# Substitutions in a minibinder against a NUDIX domain protein

The target is a NUDIX domain-containing protein from a Planctomycetota bacterium, possibly a single domain of it. Its binding site combines an exposed strand with neighbouring loops and a short helical stretch.

Target sequence: MAEHACALIHGPRGLLLELRPASARRAPGQLTCFGGSCEPHEDPETALRRELGEELDWQPRRIHASVALYKGPRWVAQFFTIADPLPHPLHCRIPDHHAIWVPWPSLPGVPLSPWHAAVINAWQHGHSRVDLITVPHHPDQHLSSQHETGQDSVL

Starting binder, 64 residues: KKYIITFLTKPGLSEEINKKLPPSKEGIVKVVVTSLEEFNEVIKEISEHIKSGDGELLSLEVED

All structures and binding effects here are computed, and none is measured.

The binder's third strand pairs with target W101 through the backbones of L58 and L60, while its second helix lies against target L19, A22, H98 and P111. Each step is compared with the parent sequence, the best design so far. Substitutions are always in the binder.

## Step 1

Would L57->Y likely compromise the binder's hold on the target?

Unlikely; the predicted hold stays about the same, and the parent sequence stands. Tyrosine keeps this strand position against target H98 and I100 and also reaches target L19. Binder E56 gains a hydrogen bond while K1, F39 and N40 lose contacts, so the changes may cancel.

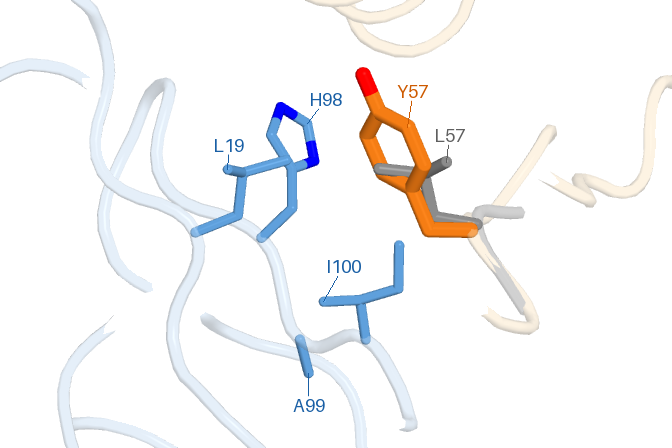
L57->Y beside target L19, H98 and I100, with the old side chain gray, the new one orange and target residues blue. Dashes in these pictures mark polar contacts in a single prediction; the text goes by what most predictions agree on, which may be fewer bonds.

## Step 2

Do K1->W, E56->R, L58->M and E61->P together rate as positive, negative or null for affinity?

Strongly negative, the prediction says, and they are dropped. No reliable bound arrangement emerges. Proline lacks a backbone NH and may disrupt the pairing strand, though its effect is not isolated.

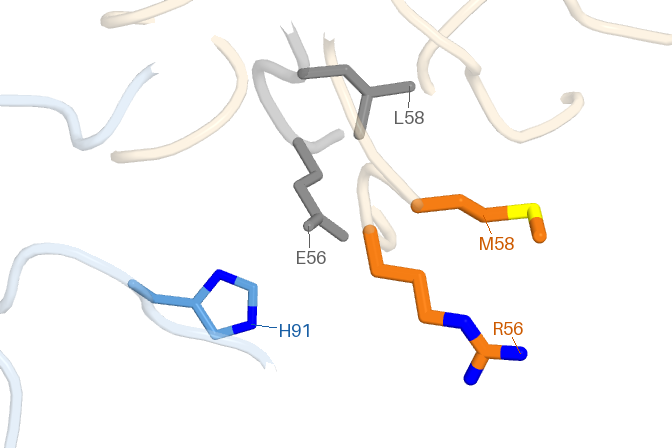
L58->M and E56->R near target H91, overlaid on the parent's pose.

## Step 3

Does the G55->I variant still hold onto the target as well as before?

Yes, and it is predicted to hold better, so it becomes the parent sequence. Neither residue steadily touches the target, and binder N40 and K51 lose contacts, so the interface does not explain the gain. Isoleucine may steady the third strand, since it favours that conformation more than glycine does.

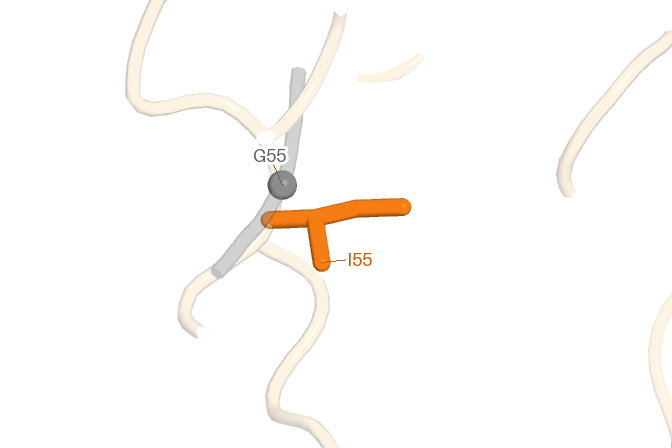
G55->I, with no target residue near enough to draw.

## Step 4

What verdict would you give V62->F for binding?

Neutral; modelled binding is about flat, and valine stays. Both residues rest on target S106 and G109 at the strand's end. The hydrogen bond to target S106 comes from the binder's backbone, which may explain the tolerance.

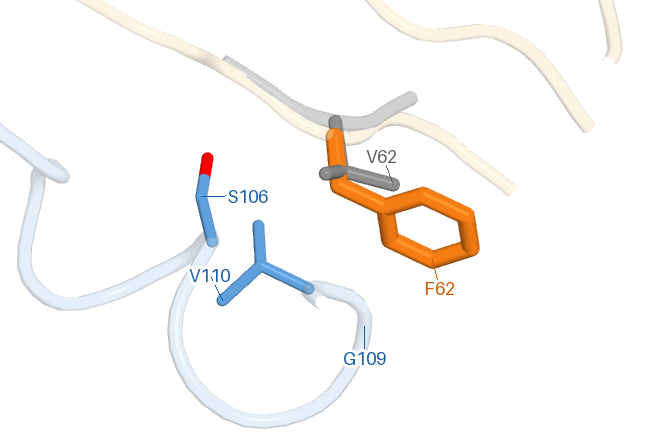
V62->F beside target S106, G109 and V110.

## Step 5

Would L36->N, F39->W, I43->L and L57->Y likely compromise the hold?

Yes, severely in the prediction, and none is kept. In the helix, N36 trades a nonpolar contact with target P111 for a hydrogen bond to target G29, while W39 and L43 still meet target L19. Binder Y57 disengages and S47 loses its bond to target H98. The lost packing plausibly matters, but no single substitution can be blamed.

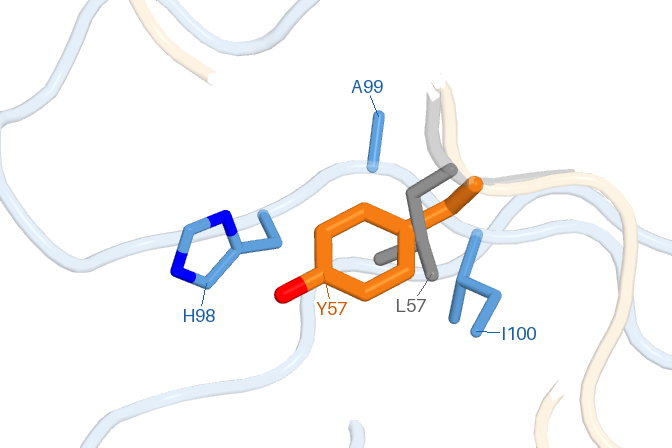
L57->Y with target H98, A99 and I100.

## Step 6

How do K1->H, I43->Y, L58->Y and V62->W rate for affinity?

Very negative, by prediction, so they are discarded. The binder has no dependable placement, leaving no contacts to interpret. Three larger aromatic residues may crowd the helix and strand.

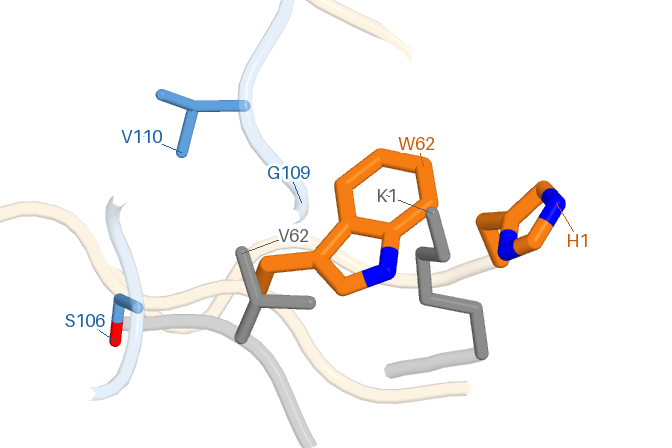
V62->W and K1->H with target S106, G109 and V110.

## Step 7

With I55 now present, does the L57->Y variant hold on as well as its parent?

No, it is predicted to hold less well, and leucine stays. Tyrosine leaves target H98 and I100 for target R13, binder S47 loses its bond to target H98, and nearby strand contacts shift. The same substitution is neutral in step 1, so I55 may leave less freedom to accommodate the ring.

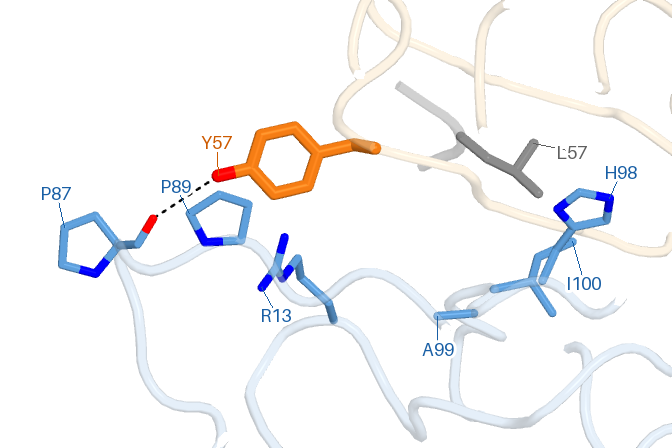
L57->Y with target R13, H98 and I100.

## Step 8

What verdict would you give K1->M, F39->M, K51->H and S59->E?

Favourable; predicted binding goes up, and all four enter the parent sequence. Where K51 has no steady contact, H51 reaches from the helix to lie against target P95 and H98 and hydrogen-bond to the backbone of target D96. Binder S47 also bonds to that aspartate.

Binder position 59 moves from target W101 to P103, while the two methionines only graze the target. Histidine's compact polar ring seems suited to the target loop, although the gain belongs to the whole set.

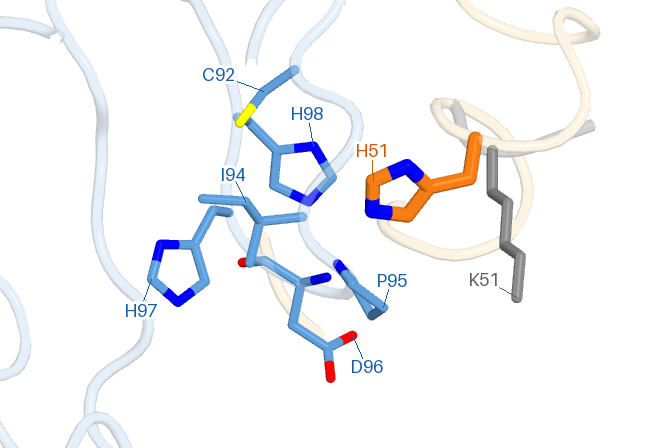
K51->H beside target P95, D96 and H98.

## Step 9

Would Y3->F, L8->E, E26->G and E56->T likely loosen the hold?

Unlikely; the computed hold is much the same, and the set is not adopted. Binder positions 8 and 26 make no steady contact, and position 3 only brushes target G109. T56 preserves the contact with target P89. A new salt bridge from binder E59 to target R13 brings no evident benefit.

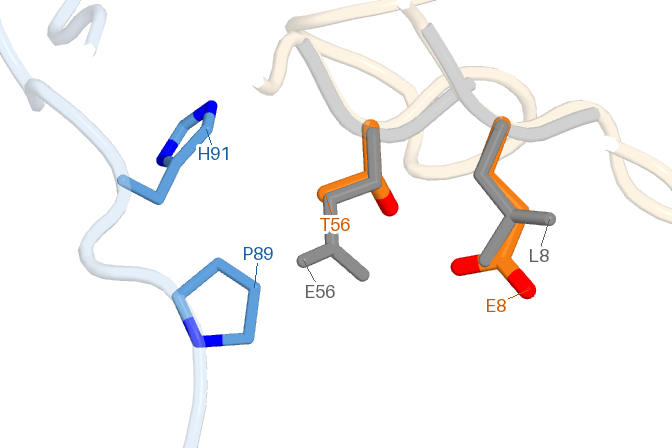
E56->T and L8->E, with target P89 and H91.

## Step 10

Are M39->Q, E56->K, L58->I and E61->R positive, negative or null for affinity?

Strongly negative is the prediction, and the parent sequence stands. No trustworthy complex forms in the model. Two charge reversals on the pairing strand could contribute, but the cause is unresolved.

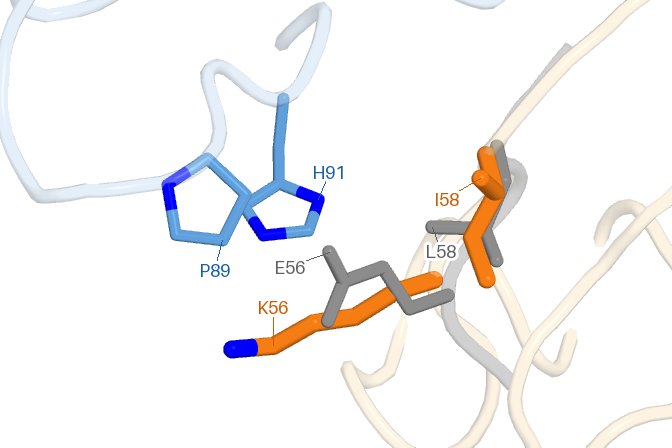
E56->K and L58->I near target P89 and H91, overlaid on the parent's pose.

## Step 11

Does a variant with T34->S, L36->K, H51->N and L60->I hold on as well as before?

No, its expected hold is much weaker, and it is dropped. Binder N51 bonds to target D96 but lacks the ring's packing against target P95 and H98. Binder I60 keeps the strand pairing yet loses target V110. Binder K36 still meets target P111, and loop position 34 stays out of contact. Reduced packing is a plausible cause.

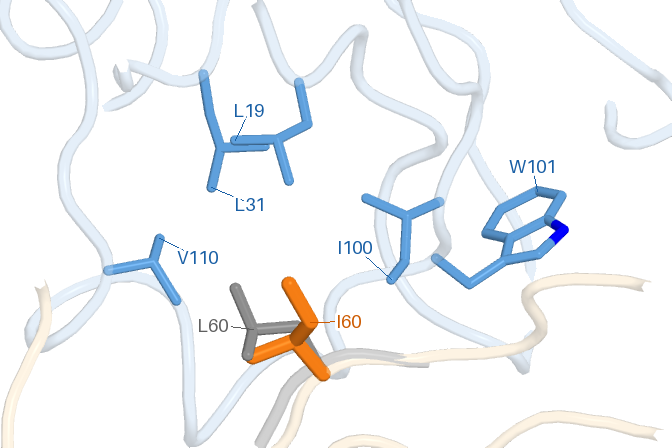
L60->I among target L19, I100, W101 and V110.

## Step 12

What verdict would you give E59->Q?

Neutral; predicted binding barely moves, and glutamate stays. Glutamine keeps this strand position on target P103 and adds target W101, suggesting that the negative charge is dispensable.

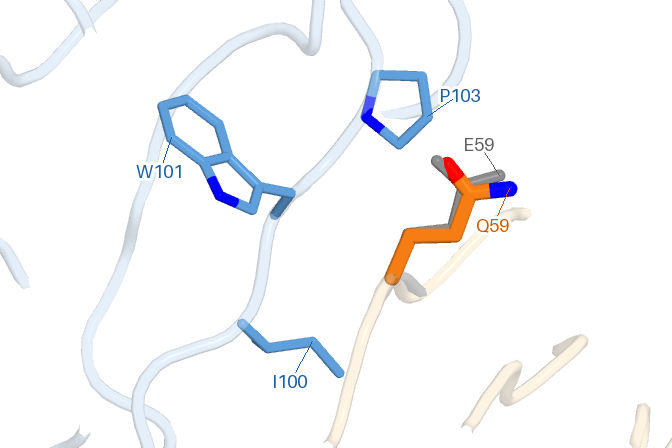
E59->Q beside target I100, W101 and P103.

## Step 13

Would E48->D likely compromise the hold?

Unlikely; the modelled hold is about the same, and E48 remains. This helix glutamate has no steady target contact. Aspartate sits near the like charge of target D96, apparently at little cost.

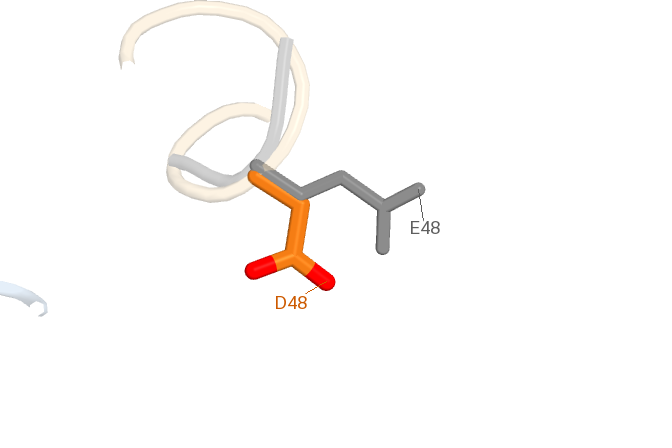
E48->D, with no target residue close enough to show.

## Step 14

How would you rate L36->K, I50->M, L57->F and L58->F for affinity?

Very negative in the prediction, so none carries forward. Binder F57 shifts to target R13 and W101, while F58 takes its place on target H98 and I100. In the helix, K36 loses target P111, M50 only skims target H98, and binder S47 and H51 lose their hydrogen bonds. The rings may reseat the strand at the helix's expense.

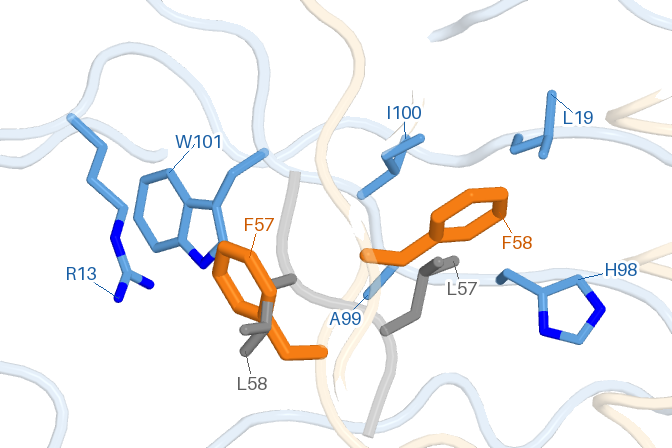
L58->F and L57->F with target R13, L19, H98, I100 and W101.

## Step 15

Does a variant with L36->Y, H51->R, L57->E and L60->R still hold on as well?

No, it is predicted to hold far less well and is rejected. Its position on the target is uncertain. Charges replace both strand leucines that cover target I100, and burying them would probably be costly.

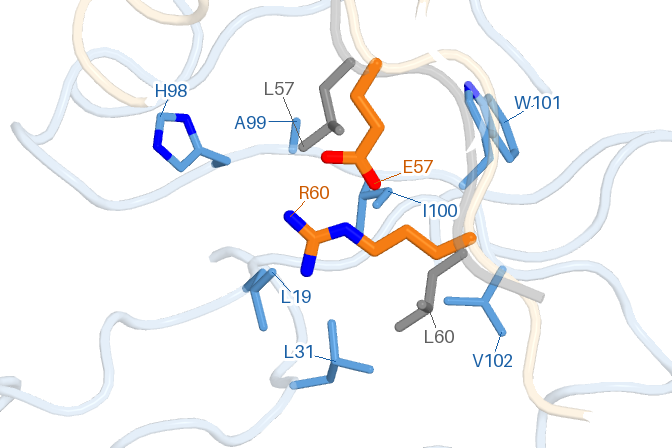
L60->R and L57->E near target L19, H98 and I100, overlaid on the parent's pose.

## Step 16

What verdict would you give I50->V?

Neutral; computed binding is roughly level, and isoleucine stays. The smaller helix residue still reaches target H98, which may be sufficient. An added hydrogen bond from its backbone to target H91 gives no clear advantage.

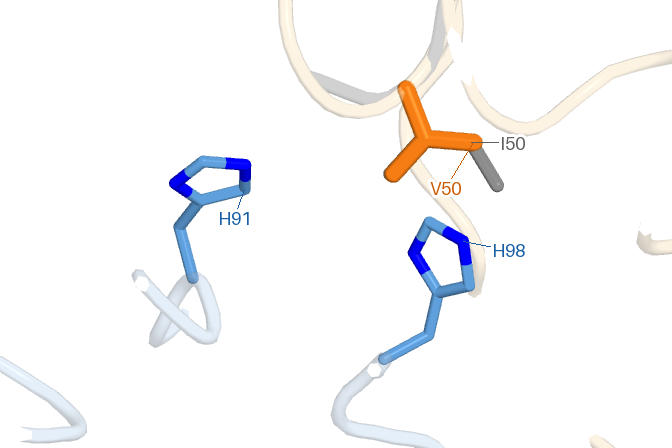
I50->V beside target H91 and H98.

## Step 17

Would L58->S, E59->I, L60->V and E61->K likely compromise the hold?

Yes, the predicted hold weakens greatly, and the set is dropped. The model finds no convincing placement. Rewriting four consecutive residues may disturb the strand that pairs with target W101.

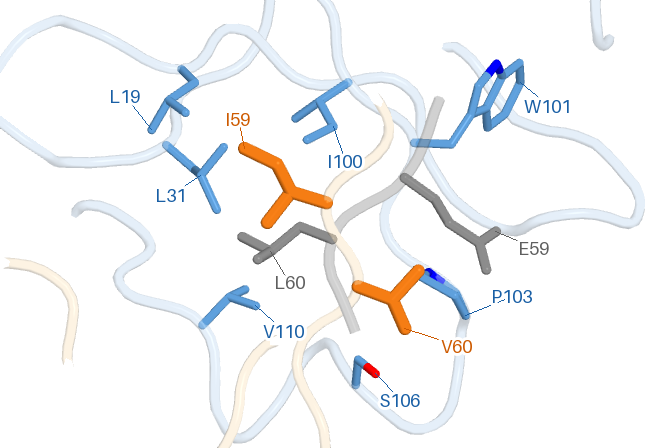
L60->V and E59->I near target I100, W101, P103 and V110, overlaid on the parent's pose.

## The resulting design

The best predicted design comes from step 8 and carries K1->M, F39->M, K51->H, G55->I and S59->E.

Final sequence: MKYIITFLTKPGLSEEINKKLPPSKEGIVKVVVTSLEEMNEVIKEISEHIHSGDIELLELEVED

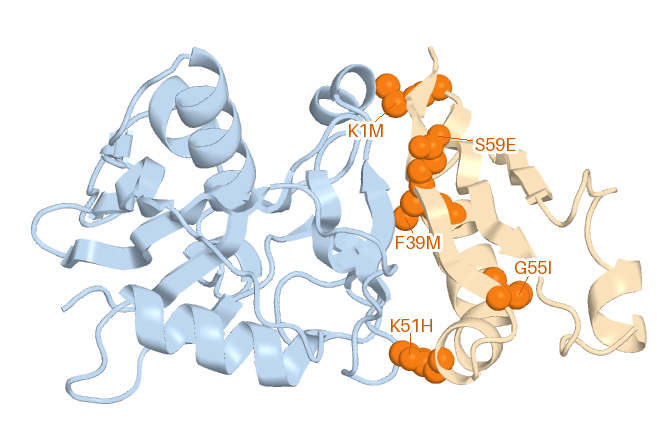
The final complex, with the target pale blue, the binder pale orange and side chains that differ from the start as orange spheres.

## What does this target want from a binder?

The predictions favour a strand that pairs with target W101 through binder L58 and L60. Leucines at binder positions 57 and 60 cover target H98, I100 and V110, while I55 appears to help indirectly.

On the helix, they favour nonpolar L36, I43 and I50 against target P111, L19 and H98 respectively. Small, polar S47 and the H51 ring suit the target's surface around D96 and H98. The binder tolerates valine at 50, glutamine at 59 and phenylalanine at 62.

The predictions argue against tyrosine at binder position 57 alongside I55. They also disfavour charges over target I100 and replacing binder L36, L58, L60 or E61, though that evidence comes only from combined substitutions.